The target is a PucR C-terminal helix-turn-helix domain-containing protein from Actinomycetes.

Target sequence: MVAGPVVSDLLAATRSAGAAAAGLKACTAWPDAPRPVLADDLLPERAMAGDPAAREQLVEEIYRPLEEAGSALLETLSVYLEQASSLEGAARMLFVHPNTVRYRLRRVTDVTGWSPSDVRSAFTLRIALILGRLADANILP

Starting antibody Fv, with each chain numbered sequentially: VH: QVQLQESGPGLVKPSETLSLTCTVSGFSVSSYRWHWVRQAPGKGLEWLGVILPDGDTDYNTPFTSRLTISVDTSKNQFSLKLSSVTAADTAVYYCARDYRRRLDHWGQGTLVTVSS VL: EIVLTQSPDFQSVTPKEKVTITCRASQSVARVLHWYQQKPDQSPKLLIKHAKRLESGIPSRFSGSGSGTDFTLTINSLEAEDAATYYCQQNFSPIRTFGQGTKLEIK

All structures and binding outcomes here are computed rather than measured.

## Light 32, 52 and 54

Light Val32 rests against target Pro65, light Lys52 pairs with target Glu56, and light Leu54 grazes target Arg15. Do light Val32→Ile, Lys52→Arg and Leu54→Gly together raise, lower or preserve predicted binding?

They lower it, so the starting design remains the baseline. Light Ile32 still meets target Pro65, but neither other new residue holds a contact. The lost salt bridge may contribute: keeping a positive charge does not guarantee keeping its partner.

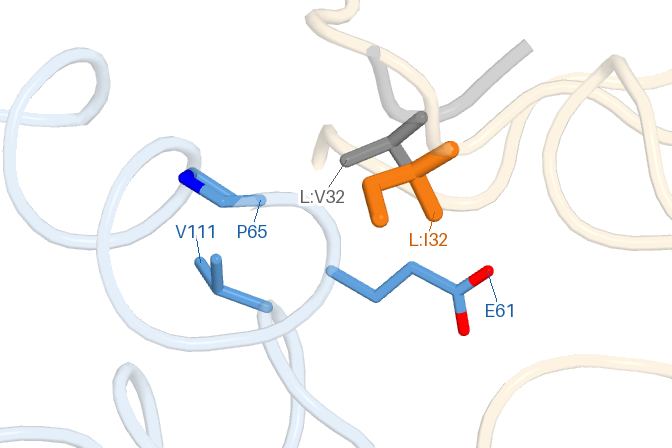
Light Val32→Ile, with the old side chain gray, the new one orange, and target Glu61, Pro65 and Val111 blue. Dashes in these pictures mark polar contacts in a single prediction; the discussion ignores those that don't recur across predictions.

## Light 30 and 53

Light Ala30 lies against target Pro65 and Glu68, while light Arg53 forms salt bridges with target Asp40 and Glu61. Would light Ala30→Arg with Arg53→Asn make a stronger or weaker candidate?

Far weaker, the prediction suggests, and no reliable bound structure emerges. Removing a charge between two acids and crowding a small site are both plausible causes.

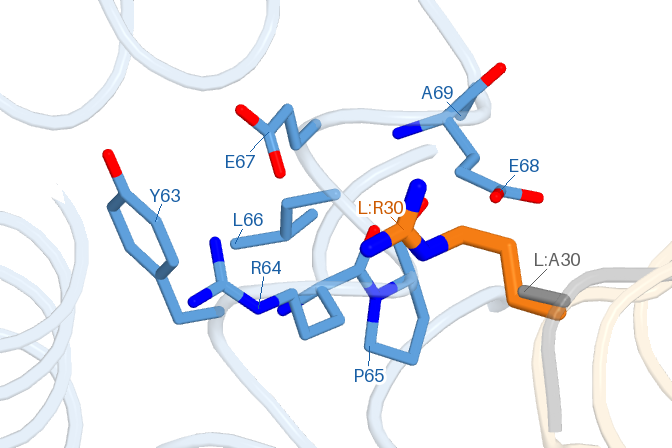
Light Ala30→Arg, overlaid on the baseline's pose, beside target residues Tyr63 through Ala69.

## Light 91 and 93

In CDR-L3, light Asn91 only brushes target Asp110, and light Ser93 has no lasting contact. Is the predicted effect of light Asn91→Ser and Ser93→Gly on affinity positive, negative or null?

Positive, and this variant becomes the baseline. The contacts are essentially unchanged and do not explain the gain.

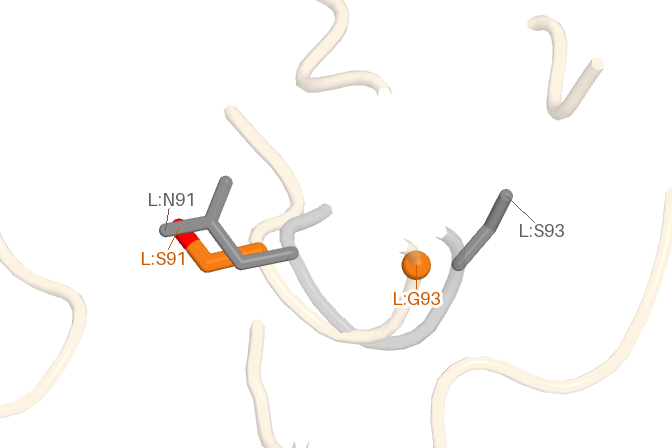
Light Asn91→Ser and Ser93→Gly, with no target residue near enough to show.

## Heavy 33 and 101

Heavy Arg33 in CDR-H1 forms a salt bridge with target Asp110. Heavy Arg101 in CDR-H3 hydrogen-bonds to that residue's backbone and lies against target Asp110, Thr112 and Gly113. With heavy Arg33→Leu and Arg101→Gly, is the variant predicted to bind more tightly than the baseline?

Yes, far more tightly, and both mutations are kept. Heavy Leu33 just reaches target Thr109, and heavy Gly101 skims target Gly113, whose backbone loses its hydrogen bond to heavy Arg100. Meanwhile, light Arg96 gains a salt bridge with target Asp110. Perhaps removing two bulky cations relieves crowding and admits a better-placed partner.

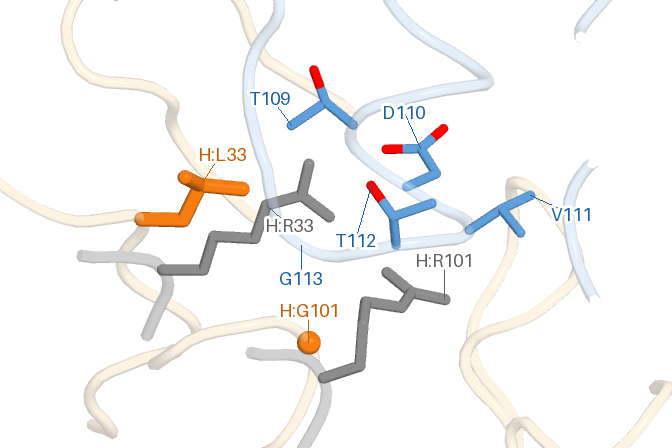
Heavy Arg33→Leu and Arg101→Gly beside target residues Thr109 through Gly113.

## Heavy 27 and light 91

Heavy Phe27 has no stable target contact, and light Ser91 grazes target Asp110 and Val111. Do heavy Phe27→Leu and light Ser91→Thr raise, lower or preserve modelled binding?

They roughly preserve it, and the baseline stays. The contacts are as before, consistent with modest substitutions at positions that scarcely engage the target.

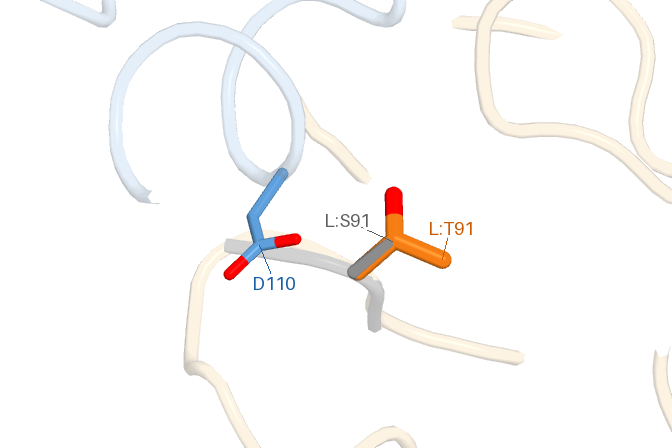
Light Ser91→Thr near target Asp110.

## Light 32 and 93

Light Val32 sits against target Pro65, and light Gly93 now brushes target Arg107. Would light Val32→Tyr with Gly93→Glu be a stronger or weaker candidate?

Much weaker, by prediction. The complex is too uncertain to read contacts from. A tyrosine ring may be too large for the valine's site, though the glutamate could also be responsible.

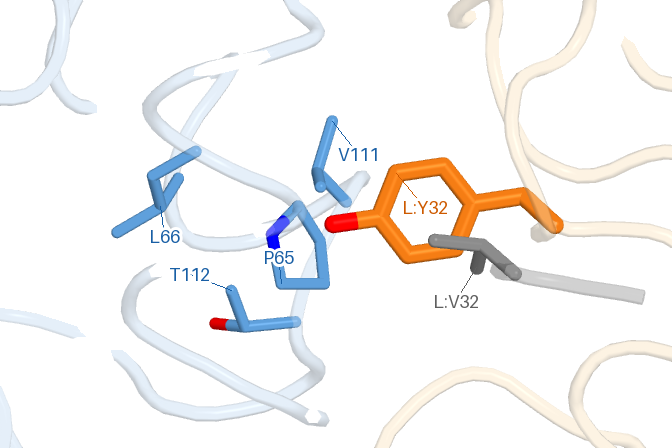
Light Val32→Tyr with target Pro65, Leu66, Val111 and Thr112.

## Light 31 and 32

Light Arg31 lies along target Glu60 and forms a salt bridge with it, while light Val32 meets target Pro65. Is the computed effect of light Arg31→Glu and Val32→Ile on affinity positive, negative or null?

Negative. Light Ile32 keeps the proline contact, but light Glu31 puts a negative charge beside target Glu60, and light Ala30 loses its packing against target Glu68. Repulsion is a likely cause, although both variants containing light Ile32 fare worse.

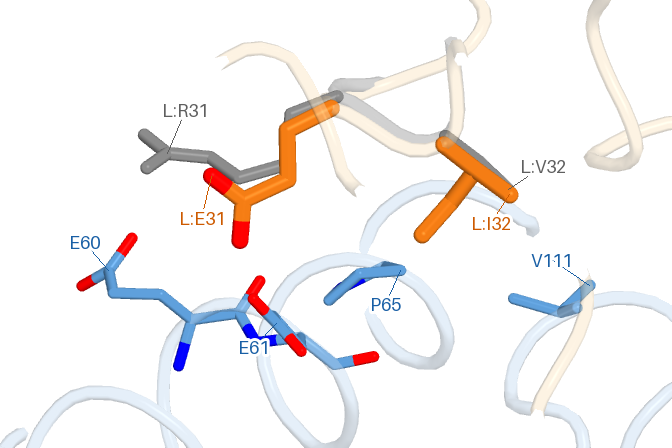
Light Arg31→Glu and Val32→Ile near target Glu60, Glu61, Pro65 and Val111.

## Heavy 58, light 30 and 94

Heavy Asp58 pairs with target Arg106 but sits near the like-charged target Asp110. Light Ala30 contacts target Pro65 and Glu68, and light Pro94 leans on target Arg107. Do heavy Asp58→Asn, light Ala30→Gly and light Pro94→Ala give tighter predicted binding than the baseline?

No, looser. Heavy Asn58 hydrogen-bonds to target Arg106, while the smaller light residues make only glancing contacts. The antibody shifts, bringing heavy Phe27 against target Pro36 and Leu38 and pairing heavy Arg102 with target Glu61. Those gains apparently cannot offset the thinner packing and the broken links from light Ser28 to target Glu68 and light Arg53 to target Asp40.

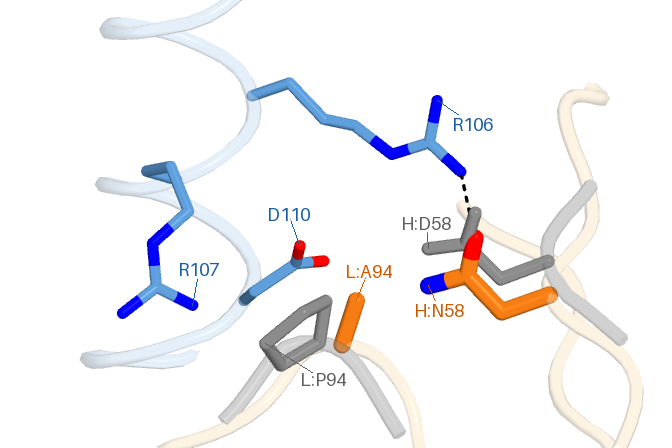
Heavy Asp58→Asn and light Pro94→Ala with target Arg106, Arg107 and Asp110.

## Heavy 52 and light 30

Heavy Leu52 rests on target Arg106, and light Ala30 on target Pro65 and Glu68. Do heavy Leu52→Phe and light Ala30→Ile raise, lower or preserve expected binding?

They lower it. The larger side chains additionally reach target Thr109 and Ala69, respectively, and light Arg31 gains a salt bridge with target Glu68. However, light Ser28 loses its hydrogen bond to that glutamate, and light Arg31 no longer lies along target Glu60. The extra bulk may displace useful neighbors.

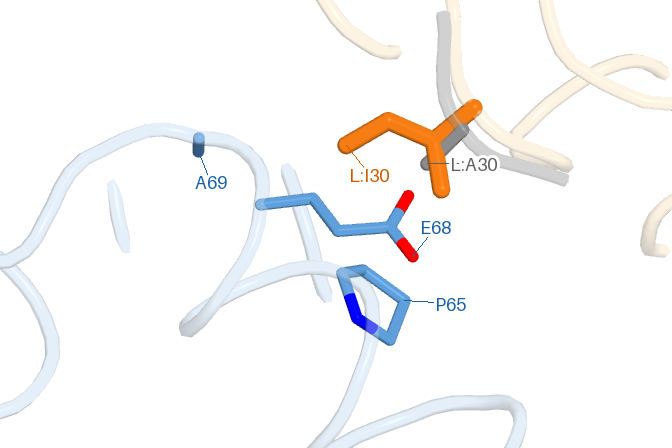
Light Ala30→Ile beside target Pro65, Glu68 and Ala69.

## Light 52 and 53

In CDR-L2, light Lys52 now only grazes target Glu56, while light Arg53 bridges target Asp40 and Glu61 and rests on target Gln57. Would light Lys52→Glu with Arg53→Ser make a stronger or weaker candidate?

Weaker, as modelled. Light Glu52 holds no contact, and light Ser53 scarcely reaches target Glu61. Elsewhere, heavy Phe27 gains packing against target Pro36, while light Arg31 loses it against target Glu60. This acidic surface probably favors a positively charged loop.

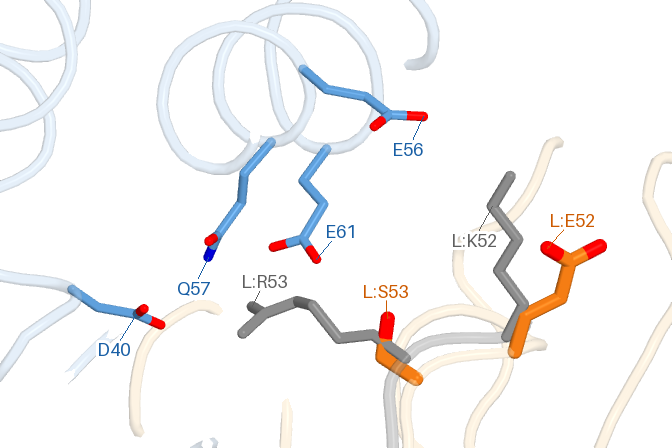
Light Lys52→Glu and Arg53→Ser with target Asp40, Glu56, Gln57 and Glu61.

## Heavy 58 and light 93

Heavy Asp58 pairs with target Arg106 close to target Asp110, and light Gly93 skims target Arg107. Is the predicted effect of heavy Asp58→Ser and light Gly93→Gln on affinity positive, negative or null?

About null, so neither is kept. Heavy Ser58 hydrogen-bonds to target Arg106, which now has the like-charged light Arg96 nearby, and light Gln93 remains peripheral. Losing a salt bridge may be balanced by relieving repulsion from target Asp110.

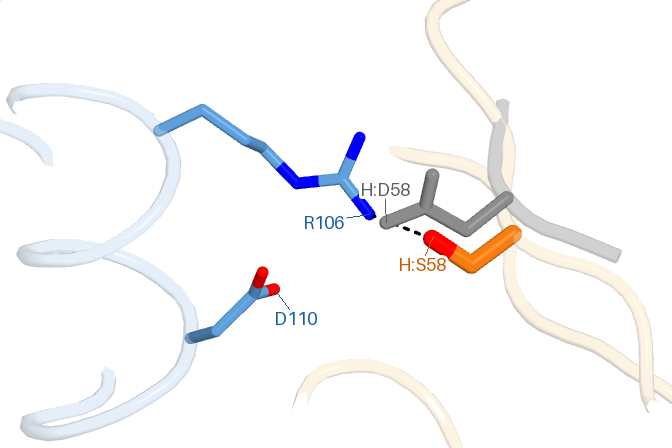
Heavy Asp58→Ser near target Arg106 and Asp110.

## Heavy 101, light 56 and 94

Heavy Gly101 brushes target Gly113, light Ser56 has no regular partner, and light Pro94 lies against target Arg107. With heavy Gly101→Thr, light Ser56→Trp and light Pro94→Gln, is the variant expected to bind more tightly than the baseline?

Yes, and all three carry forward. Heavy Thr101 settles against target Thr112, light Trp56 grazes target Ala12 and Arg15, and light Gln94 retains the contact with target Arg107. Heavy Arg100 regains its hydrogen bond to the target Gly113 backbone, though light Arg96 approaches the like-charged target Arg106. A snugger CDR-H3 may help, but no mutation is tested alone.

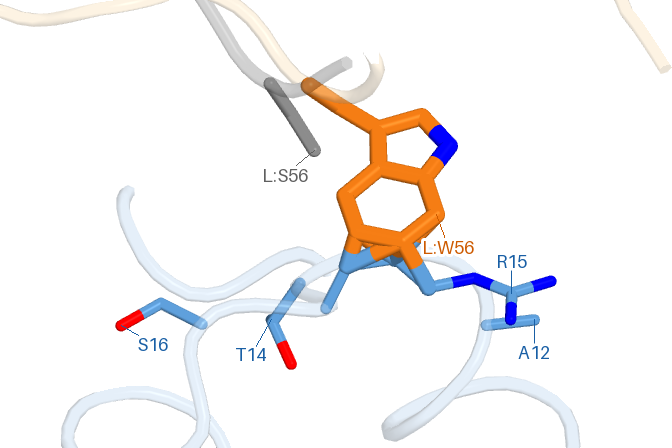
Light Ser56→Trp beside target Ala12, Thr14, Arg15 and Ser16.

## Heavy 101, light 32 and 93

Heavy Thr101 meets target Thr112, light Val32 meets target Pro65, and light Gly93 just reaches target Arg107. Do heavy Thr101→Asn, light Val32→Tyr and light Gly93→Tyr raise, lower or preserve computed binding?

They lower it sharply, leaving no dependable picture of the complex. Both variants with light Tyr32 fare this way, suggesting crowding, but both also replace light Gly93, whose flexibility may matter despite its tolerance of glutamine.

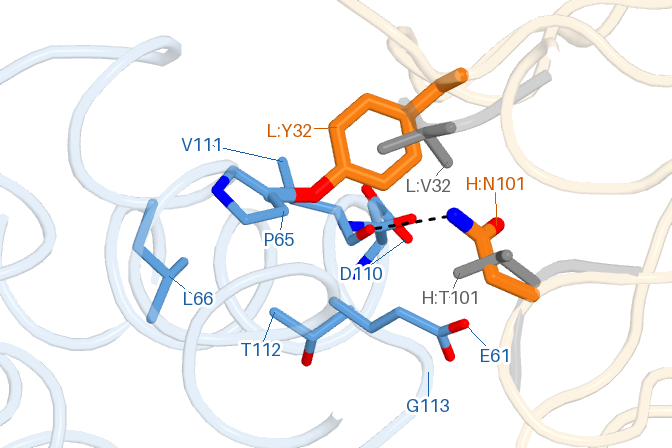
Heavy Thr101→Asn and light Val32→Tyr amid target residues including Pro65, Val111 and Thr112.

## Heavy 99 and light 53

Heavy Tyr99 lies against target Leu38 and Asp40 and hydrogen-bonds to target Asp41. Light Arg53 pairs with target Asp40 and Glu61. Would heavy Tyr99→Ile with light Arg53→His be a stronger or weaker candidate?

Weaker, according to the prediction. Heavy Ile99 only grazes target Leu38, and light His53 only grazes target Glu61. Isoleucine lacks tyrosine's hydroxyl, and histidine is shorter than arginine and mostly neutral, so either could explain the decline.

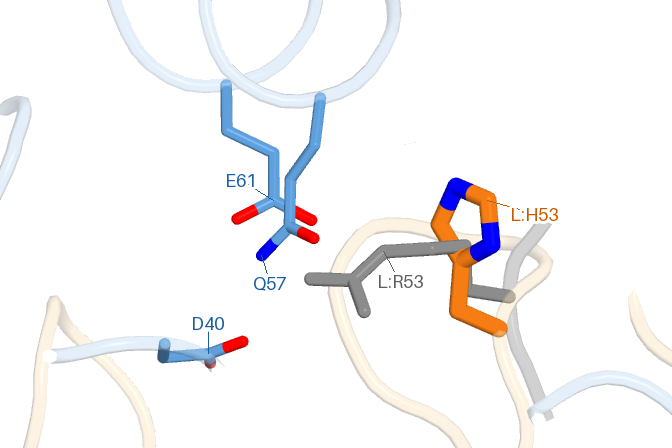
Light Arg53→His near target Asp40, Gln57 and Glu61.

## The resulting design

The best design carries heavy Arg33→Leu and Arg101→Thr (by way of glycine), plus light Ser56→Trp, Asn91→Ser, Ser93→Gly and Pro94→Gln. It is predicted to bind far better than the start, with a confidently modelled interface.

Its sequence: VH: QVQLQESGPGLVKPSETLSLTCTVSGFSVSSYLWHWVRQAPGKGLEWLGVILPDGDTDYNTPFTSRLTISVDTSKNQFSLKLSSVTAADTAVYYCARDYRTRLDHWGQGTLVTVSS VL: EIVLTQSPDFQSVTPKEKVTITCRASQSVARVLHWYQQKPDQSPKLLIKHAKRLEWGIPSRFSGSGSGTDFTLTINSLEAEDAATYYCQQSFGQIRTFGQGTKLEIK

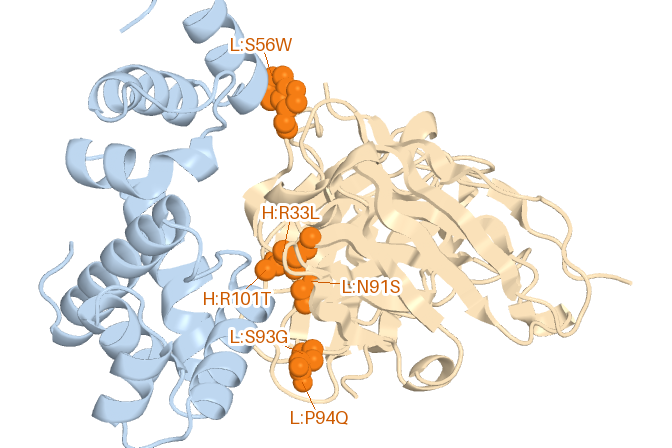
The final complex, with the target pale blue, the antibody pale orange, and side chains that differ from the start as orange spheres.

The predictions favor arginines facing the target's acids: light Arg53 at target Asp40 and Glu61, light Arg31 at target Glu60, and the unmutated heavy Arg100 and Arg102 at target Asp41 and Asp40. Around target Asp110 they favor restraint, with light Arg96 supplying the salt bridge and smaller, neutral residues at heavy 33 and 101. Target Arg106 pairs with heavy Asp56 and Asp58, though serine seems tolerated at the latter.

For packing, they favor compact light Ala30 and Val32 against target Pro65. The best design also retains aromatic heavy Tyr99 against target Leu38 and light Phe92 across target Pro65, Glu68, Ala69 and Val111. Because mutations come in groups, the cautions are inferences: avoid extra bulk at light 30 and 32, an acid at light 31, and losing the long, positive side chain at light 53.